Designing an antibody Fv against a Clostridium Hpt domain-containing protein

The site on this Clostridium Hpt domain-containing protein posed a problem of mixed chemistry. Its helices presented methionine, leucine and phenylalanine side chains among many glutamates, lysines and arginines. A binder had to cover the nonpolar surface while leaving the neighboring charges either in water or paired with suitable partners.

Target sequence: MQERFLLELKEIGVDIDGAISRLCNNIDLYKKLLNKFLEDKNFEMLIDSLENSDYKNIEIYAHTLKGLSGNLGFVELSKTCAEMVESIRKEELDSLSNIEEKIKSQYMELTTLIRMF

Starting Fv: VH: EVQLQESGPSLVKPSQTLSLTCSVTGDSKSILLWSWIRKFPGNKLEYMGYINSYGKTGYHPSLKSRISITRDTSKNQYYLQLNSVTTEDTATYYCASLLQGVWGAGTTVTVSS VL: DIVLTQSPATLSVTPGDSVSLSCRASQSVILGLHWYQQKSHESPRLLIKYASISVSGIPSRFSGSGSGTDFTLSINSVETEDFGMYFCQQVYGQIFTFGGGTKLEIK

Backbone model:
């Protein structure tokens, strides 16, 4: 069961080896952190900030989500969040809507699947 | 390019068990969650339940006492059993990978004496 | 158990009209809402995923919007091939419930 769970996460692109290694191979702690990530509100706050064009808070919430994602091995979501932070900092706002759609898809797909495991 | 196809009886008598099979063809590695859905006369859809790639199931609370979803990964097949059927279980039954938007063609089951 | 309420139940229009279909969730699903089209004798077809993301191959006249509890499917300039049933589905909870549907029919 545990090994199959980790294999399924790996197949959807989660860097399981990196994430577990950073936790001293504590699989039970990783599972607890996954549950905390599912309850975290930074994504909802990011979406709300995007709707209001609140660029200061977009940067804050995207940066936080980048870090949380990276710690759990969600490398694609972390990378896309980093792209959003960089676009805000460089004032390159033309690409922001495409980055937003990628984050929405990546986050919702990943968290929906994790809730069903 | 994954395809799903339902099979099973088109007529079942009340109090019997309805058994349906979902056969998967093509590359199914991207599908992590298999669902069963039914459409009643009157065009109402009901999500019945799911089985994931490692065998965990989840069922609609109204069906939990009567439903079983199982799999045979060696045959690429997923199964629905619905016990103690009544005429209210008459519907078109679909298997689907809802996260990828892939549905079978559906199979119509009539529950009648 | 997340209840989705679709309105209107039936929408009668002339080809060329633009329309909006509503789906309201009993609790927040964030962006976990999909839209399907189902024509007579066909399987449902996914139009929009995660509230607003268009599916490859779906005509651009279909668009989705909303978040949380209030969602809208918009069809800009309805074509004769668009008539049929439209369903929303939440993919946030432990089971993926459907709305009651909106029938789009010719006036």
């Amino acid at each position: 069961m545990q090994e199959r769970f980790l294999l399924e996460l790996k197949e959807i692109g989660v860097d399981i080896d990196g994430a577990i290694s950073r936790l001293c191979n504590n699989i039970d702690l990783y599972k607890k952190l996954l549950n905390k990530f599912l309850e975290d509100k930074n994504f909802e706050m990011l979406i709300d900030s995007l709707e209001n064009s609140d660029y200061k808070n977009i940067e804050i919430y995207a940066h936080t989500l980048k870090g949380l994602s990276g710690n759990l091995g969600f490398v694609e979501l972390s990378k896309t969040c980093a792209e959003m932070v960089e676009s805000i900092r460089k004032e390159e706002l033309d690409s922001l809507s495409n980055i937003e759609e990628k984050i929405k898809s990546q986050y919702m797909e990943l968290t929906t699947l994790i809730r069903m495991f | 390019e994954v395809q799903l196809q339902e099979s099973g009886p088109s007529l079942v008598k009340p109090s019997q068990t309805l058994s349906l099979t979902c056969s998967v063809t093509g590359d199914s590695k991207s599908i992590l969650l298999w669902s069963w859905i039914r459409k009643f006369p009157g065009n109402k859809l009901e999500y019945m339940g799911y089985i994931n790639s490692y065998g965990k199931t989840g069922y609609h609370p109204s069906l939990k006492s009567r439903i079983s979803i199982t799999r045979d990964t060696s045959k690429n097949q997923y199964y629905l059993q619905l016990n103690s059927v009544t005429t209210e279980d008459t519907a078109t039954y679909y298997c689907a990978s809802l996260l990828q938007g892939v549905w079978g063609a559906g199979t119509t089951v009539t529950v009648s004496s | 158990d997340i209840v989705l309420t679709q309105s209107p139940a039936t929408l009668s229009v002339t080809p060329g009209d633009s329309v909006s279909l509503s789906c309201r969730a009993s609790q927040s699903v964030i962006l976990g809402l999909h839209w399907y089209q189902q024509k007579s004798h066909e399987s449902p077809r996914l139009l929009i995923k995660y509230a607003s993301i268009s599916v490859s191959g779906i005509p651009s006249r279909f668009s989705g919007s909303g978040s949380g509890t209030d969602f809208t499917l918009s069809i800009n300039s309805v074509e004769t091939e668009d008539f049929g049933m439209y369903f929303c589905q939440q993919v946030y909870g432990q089971i993926f419930t459907f709305g009651g549907g909106t029938k789009l029919e010719i006036k």

All structures here were modeled rather than measured, so every effect on binding should be read as a prediction. H: and L: mark the binder's heavy and light chains, and residues without a prefix belong to the target. Numbering is sequential along each chain and follows no antibody scheme.

In the starting model, the heavy chain gathered around L113, M116 and F117 and reached across to R4 and E8. The light chain covered F43, E44 and the helical stretch from K104 to M116.

Trial 1. L:S52R, in CDR-L2, was predicted to improve binding. The serine had only grazed K104, whereas the longer arginine reached E51 and formed a salt bridge. This also put a positive charge near K104, a cost that the new ion pair apparently outweighed. Some heavy-chain contacts rearranged too, with the hydrogen bond to E8 passing from H:S53 to H:N52. The mutation was carried forward.

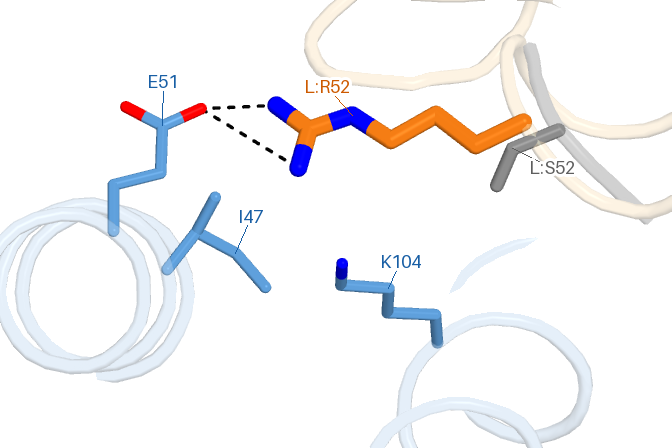
L:S52R beside I47, E51 and K104, with the old side chain in gray, the new one in orange and target residues in blue. Each close-up shows one of several predicted models, with close polar atoms joined by dashes; a bond that most other predictions lack is treated as absent in the text.

Trial 2. L:S28K + L:R52S ranked higher and became the best design so far. The reversion gave up the E51 salt bridge and removed the like charge beside K104. In CDR-L1, lysine turned a marginal contact with E44 into a salt bridge, although it lay near K41, and elsewhere H:Y54 gained a hydrogen bond to E11. Since only L:S28K now differed from the start, it was the more favorable of these two ways to add a positive charge.

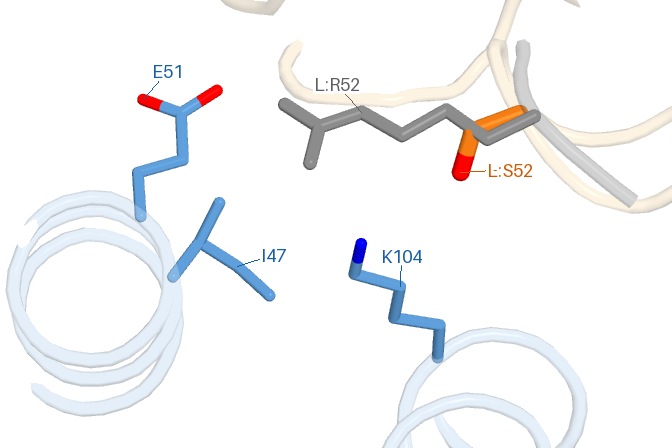
The L:R52S reversion with I47, E51 and K104.

Trial 3. H:K56F, in CDR-H2, was strongly disfavored by the calculation. The lysine had rested against F117 and hydrogen-bonded to the backbone of M116 and F117. A phenylalanine side chain cannot donate such bonds, which may explain the loss, but the variant could not be placed reliably enough to inspect its contacts.

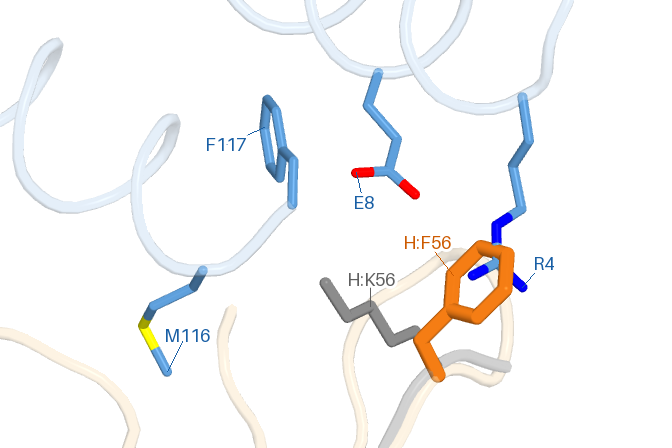
H:K56F laid onto the earlier design's pose, near R4, E8, M116 and F117.

Trial 4. H:S53R + H:K56F gave a much poorer predicted binder. The arginine, like the serine before it, only brushed E11. The phenylalanine lay against M1 and F117 without replacing the lysine's hydrogen bonds. The Fv also shifted, picking up some packing but losing the bonds from H:Y50 to the M116 backbone and from H:Y54 to E11. The added packing seemingly did not repay the lost polar contacts.

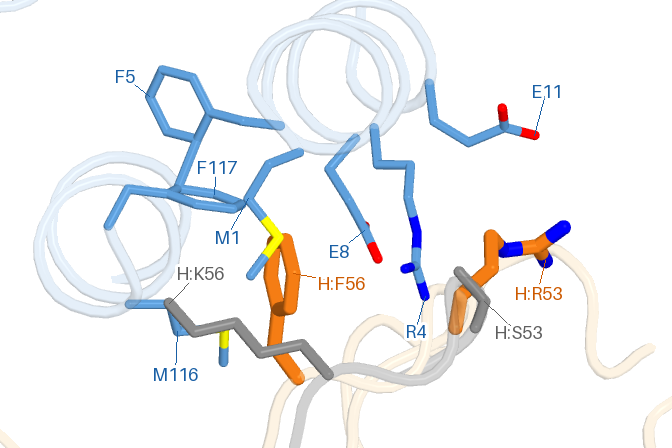
H:S53R + H:K56F among M1, R4, F5, E8, E11, M116 and F117.

Trial 5. H:Y50S + L:L31Y + L:K49Y + L:F96L ranked far lower. H:Y50 and L:F96 had both pressed against M116, and L:L31 had nestled among F43, I47, K104 and M108, while the framework residue L:K49 scarcely reached S105. Shrinking two aromatics at one patch and enlarging a leucine at another could have spoiled both fits. No dependable pose emerged, however, and no single mutation could be blamed.

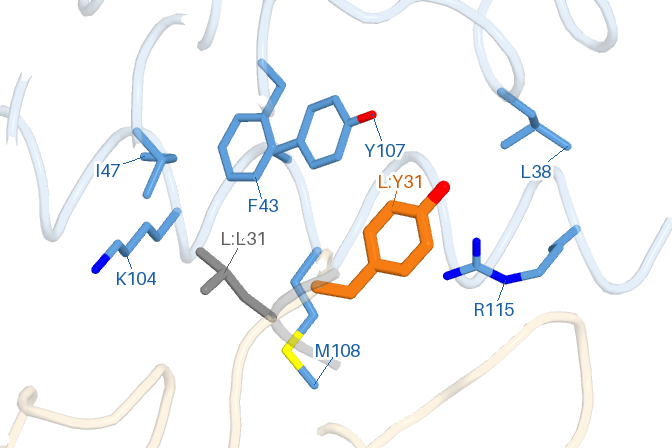
L:L31Y with surrounding target residues, including F43, I47, K104 and M108.

Trial 6. For H:G55D + L:Y50Q, the predicted effect was strongly negative, and the binding geometry was uncertain. L:Y50 had spread across S105, M108 and E109, a broad contact that a flexible glutamine would probably reproduce poorly. H:G55 had made little contact with R4, but replacing a glycine can restrict a loop's backbone, so either mutation might have contributed.

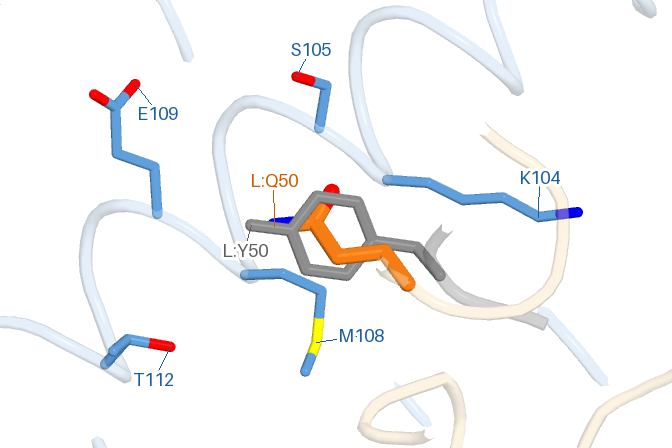
L:Y50Q facing K104, S105, M108, E109 and T112.

Trial 7. H:S53K + H:Y54M + L:Y92V was predicted to impair binding. The new lysine packed against E8 and formed a salt bridge with E11. Next door, methionine kept the tyrosine's packing with R4 and E8 but lost its contact with L7 and its hydrogen bonds to R4 and E11. In CDR-L3, valine hardly reached R115, where the tyrosine had rested. Two hydrogen bonds to the M116 backbone also disappeared, so one new ion pair appeared too little compensation.

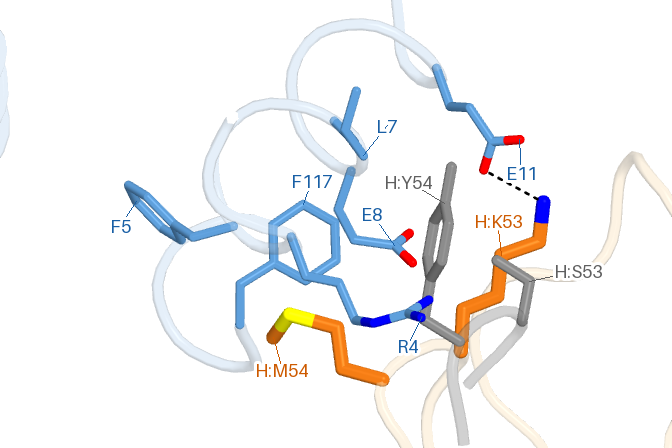
H:S53K + H:Y54M near R4, F5, L7, E8, E11 and F117.

Trial 8. The calculation heavily disfavored L:Y50S + L:Y92I and produced no trustworthy pose. Two light-chain rings were removed, one from S105, M108 and E109 and the other from R115. Serine is much smaller than tyrosine, and isoleucine, though nonpolar, lacks its flat face and reach. Lost coverage of this helix was a plausible cause, but the two effects could not be separated.

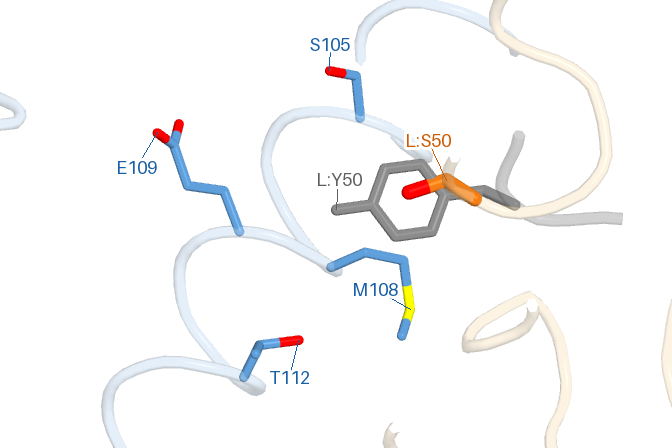
L:Y50S with S105, M108, E109 and T112.

Trial 9. H:Y54K + H:G55K + L:Y50I + L:Q94D ranked far below the best design so far. H:Y54 had lain along R4, L7, E8 and E11, L:Y50 had covered the M108 region, and L:Q94 had hydrogen-bonded to the R115 backbone. The variant lost both rings, exchanged an amide for a carboxylate and put two lysines in the loop facing R4. Any of these could have hurt, and the modeled complex was too uncertain to say which.

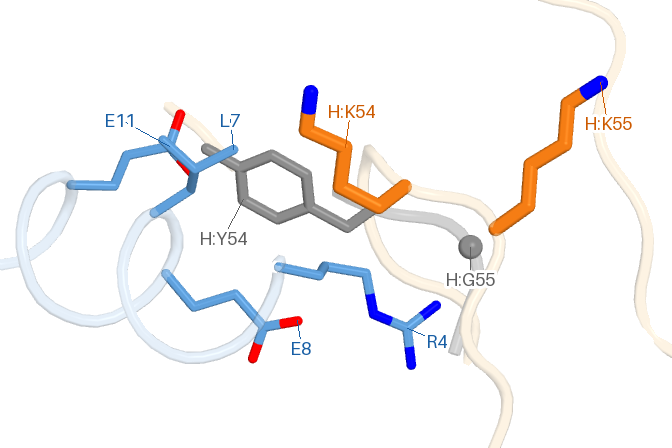
H:Y54K + H:G55K superimposed on the earlier design's pose, beside R4, L7, E8 and E11.

Trial 10. L:G32M + L:Y50E was a far poorer predicted binder, with no well-defined placement on the target. The glycine had sat at the edge of M108, where there may have been little room for methionine. Glutamate removed the L:Y50 ring and could have been repelled by E109. Four different replacements of this tyrosine had now accompanied large losses, suggesting that it mattered, although none was tested alone.

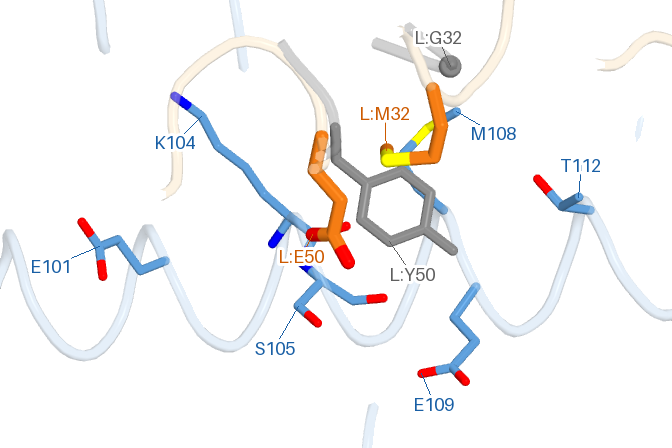
L:G32M + L:Y50E laid onto the earlier design's pose, with E101, K104, S105, M108, E109 and T112.

Trial 11. H:L32K + H:N52S + H:K56F + L:I53S had a positive predicted effect, and all four mutations were kept. In a shifted pose, H:F56 packed against R4, F5, E8, M116 and F117, trading the lysine's hydrogen bonds for a broad, largely nonpolar contact. H:S52 preserved the hydrogen bond to E8, H:K32 lay against E11 and I12 as the leucine had, and L:S53 met E101 where isoleucine had met S105. H:Y50 and H:Y54 lost their bonds to M116 and E11, respectively, but the CDR-H2 backbone gained two to E8. Since H:K56F had been strongly disfavored in trials 3 and 4, its value evidently depended on its partners. Perhaps the smaller H:S52 let the loop settle and seat the ring, though no variant isolated this.

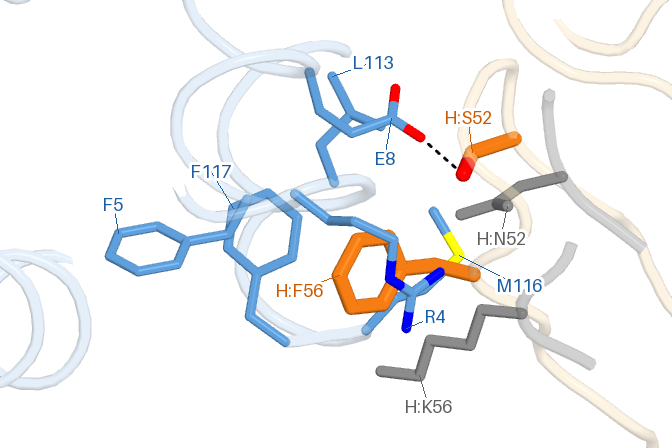
H:N52S + H:K56F among R4, F5, E8, L113, M116 and F117.

Trial 12. H:L33M + H:T57P + H:L99K + L:V91E was predicted to impair binding severely. H:L33 had covered T112 and M116, H:L99 had covered M108 and E109, and L:V91 had also leaned on M108. Placing two charges beside that methionine probably carried a desolvation cost, and proline could have distorted CDR-H2 even though H:T57 made little contact. Without a reliable pose, these explanations remained conjecture.

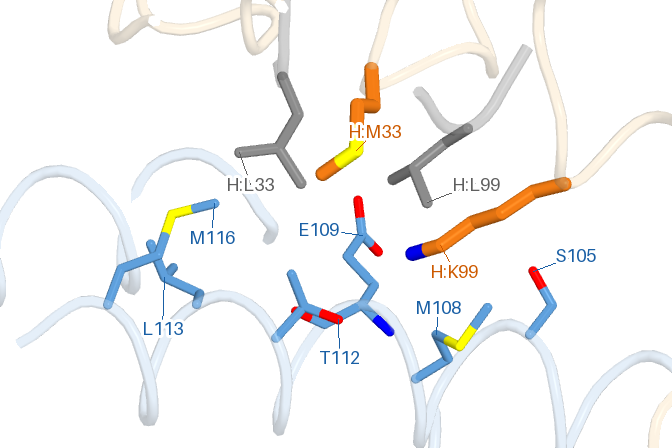
H:L33M + H:L99K with S105, M108, E109, T112, L113 and M116.

Trial 13. H:Y54R + H:G55N + H:G58A was favored by the calculation and became the best design so far. Arginine retained the backbone hydrogen bonds to R4 and E8, packed along R4, L7 and E8, and added a salt bridge with E11. Its long aliphatic stem and charged tip seemed well suited to this mixed surface. The methyl group of H:A58 reached M116, which glycine had barely approached, while H:N55 stayed peripheral. A few contacts were lost, including a hydrogen bond from H:S53 to E11, and the gain could be credited only to the set.

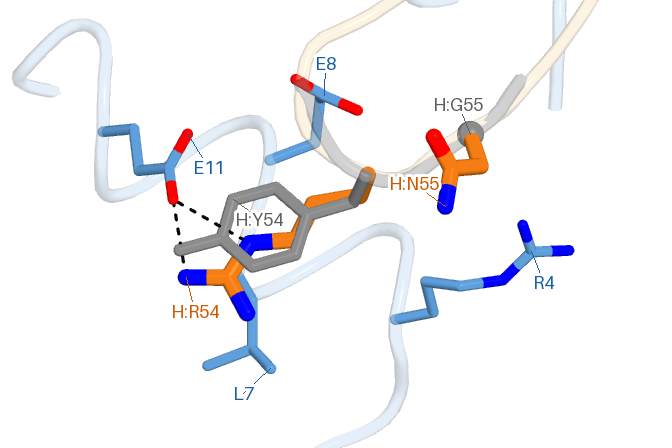
H:Y54R + H:G55N alongside R4, L7, E8 and E11.

Trial 14. H:R54L alone ranked far lower. Leucine kept the same backbone hydrogen bonds and still packed against R4, L7 and E8, but it could not pair with E11. Contacts from H:L33 to L113 and from H:A58 to M116 also fell away. This single substitution suggested that nonpolar packing was insufficient here, and that the arginine's charged tip helped hold the heavy chain in position.

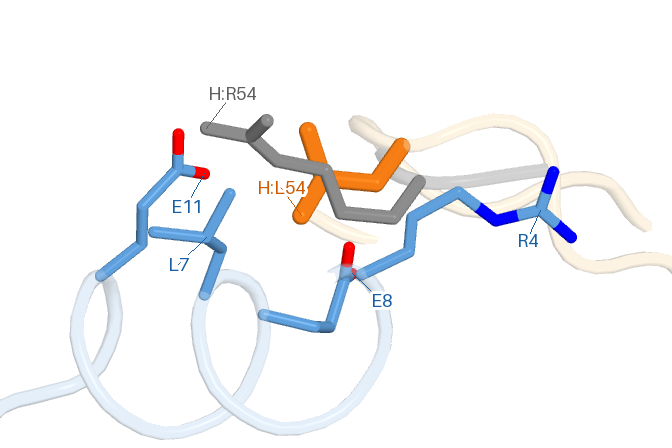
H:R54L with R4, L7, E8 and E11.

Trial 15. The predicted effect of H:N55L + H:F56V + L:Y92F was large and negative. Of the phenylalanine's contacts with R4, F5, M116 and F117, valine retained only M116. The other two positions were marginal contacts both before and after. H:L33 and H:Y50 also lost packing, and a new hydrogen bond from L:S67 to E51 did not make up the difference. Removal of the H:F56 ring was the likeliest cause, although it was not isolated.

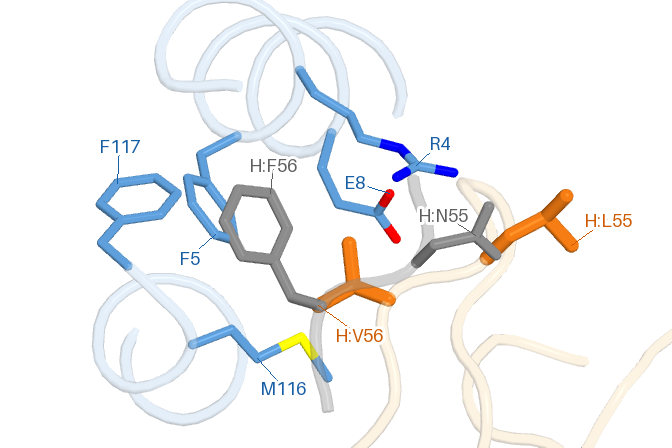
H:N55L + H:F56V near R4, F5, E8, M116 and F117.

Trial 16. H:Y50E made a poorer predicted binder and was not kept. The tyrosine had packed against T112 and M116, whereas glutamate only skimmed them, and the bond from L:S67 to E51 again appeared without rescuing the variant. A broad ring probably suited this uncharged patch better than a carboxylate, which is costly to take out of water.

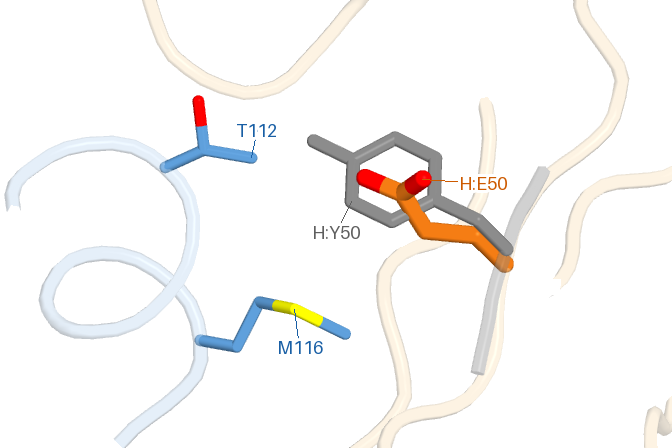
H:Y50E facing T112 and M116.

The best design overall came from trial 13. It ranked far higher than the start, and its interface was predicted with confidence. It carried H:L32K + H:N52S + H:Y54R + H:G55N + H:K56F + H:G58A + L:S28K + L:I53S.

Final Fv: VH: EVQLQESGPSLVKPSQTLSLTCSVTGDSKSIKLWSWIRKFPGNKLEYMGYISSRNFTAYHPSLKSRISITRDTSKNQYYLQLNSVTTEDTATYYCASLLQGVWGAGTTVTVSS VL: DIVLTQSPATLSVTPGDSVSLSCRASQKVILGLHWYQQKSHESPRLLIKYASSSVSGIPSRFSGSGSGTDFTLSINSVETEDFGMYFCQQVYGQIFTFGGGTKLEIK

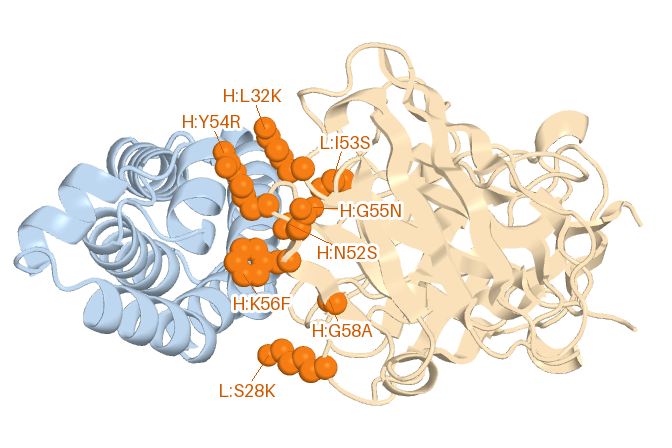
The whole final complex, with the target in pale blue, the binder in pale orange and side chains that differ from the start as orange spheres.

Against this target, the predictions favored uncharged, well-fitting side chains over two methionines. Around M116, that meant aromatic rings at H:Y50 and H:F56, supported by H:L33 and the small H:S52 and H:A58. The H:F56 ring also reached F5 and F117, but it was favored only with its accompanying mutations. Around M108, the interface rested on the ring of L:Y50 and the aliphatic L:L31, L:V91 and H:L99, with L:I30 nearby on F43. The evidence for this second patch came from contacts and combined mutations only.

Beside these patches, the predictions favored long, positive side chains that reached target carboxylates, chiefly H:R54 to E11 and L:K28 to E44 and, in the final model, D48. L:K49 paired with E101, while H:S52 and the CDR-H2 backbone held E8 through hydrogen bonds. The calculations disfavored variants that removed the central rings, put charges against either methionine or replaced H:R54 with leucine, and an extra salt bridge did not compensate when several existing contacts were lost along with it.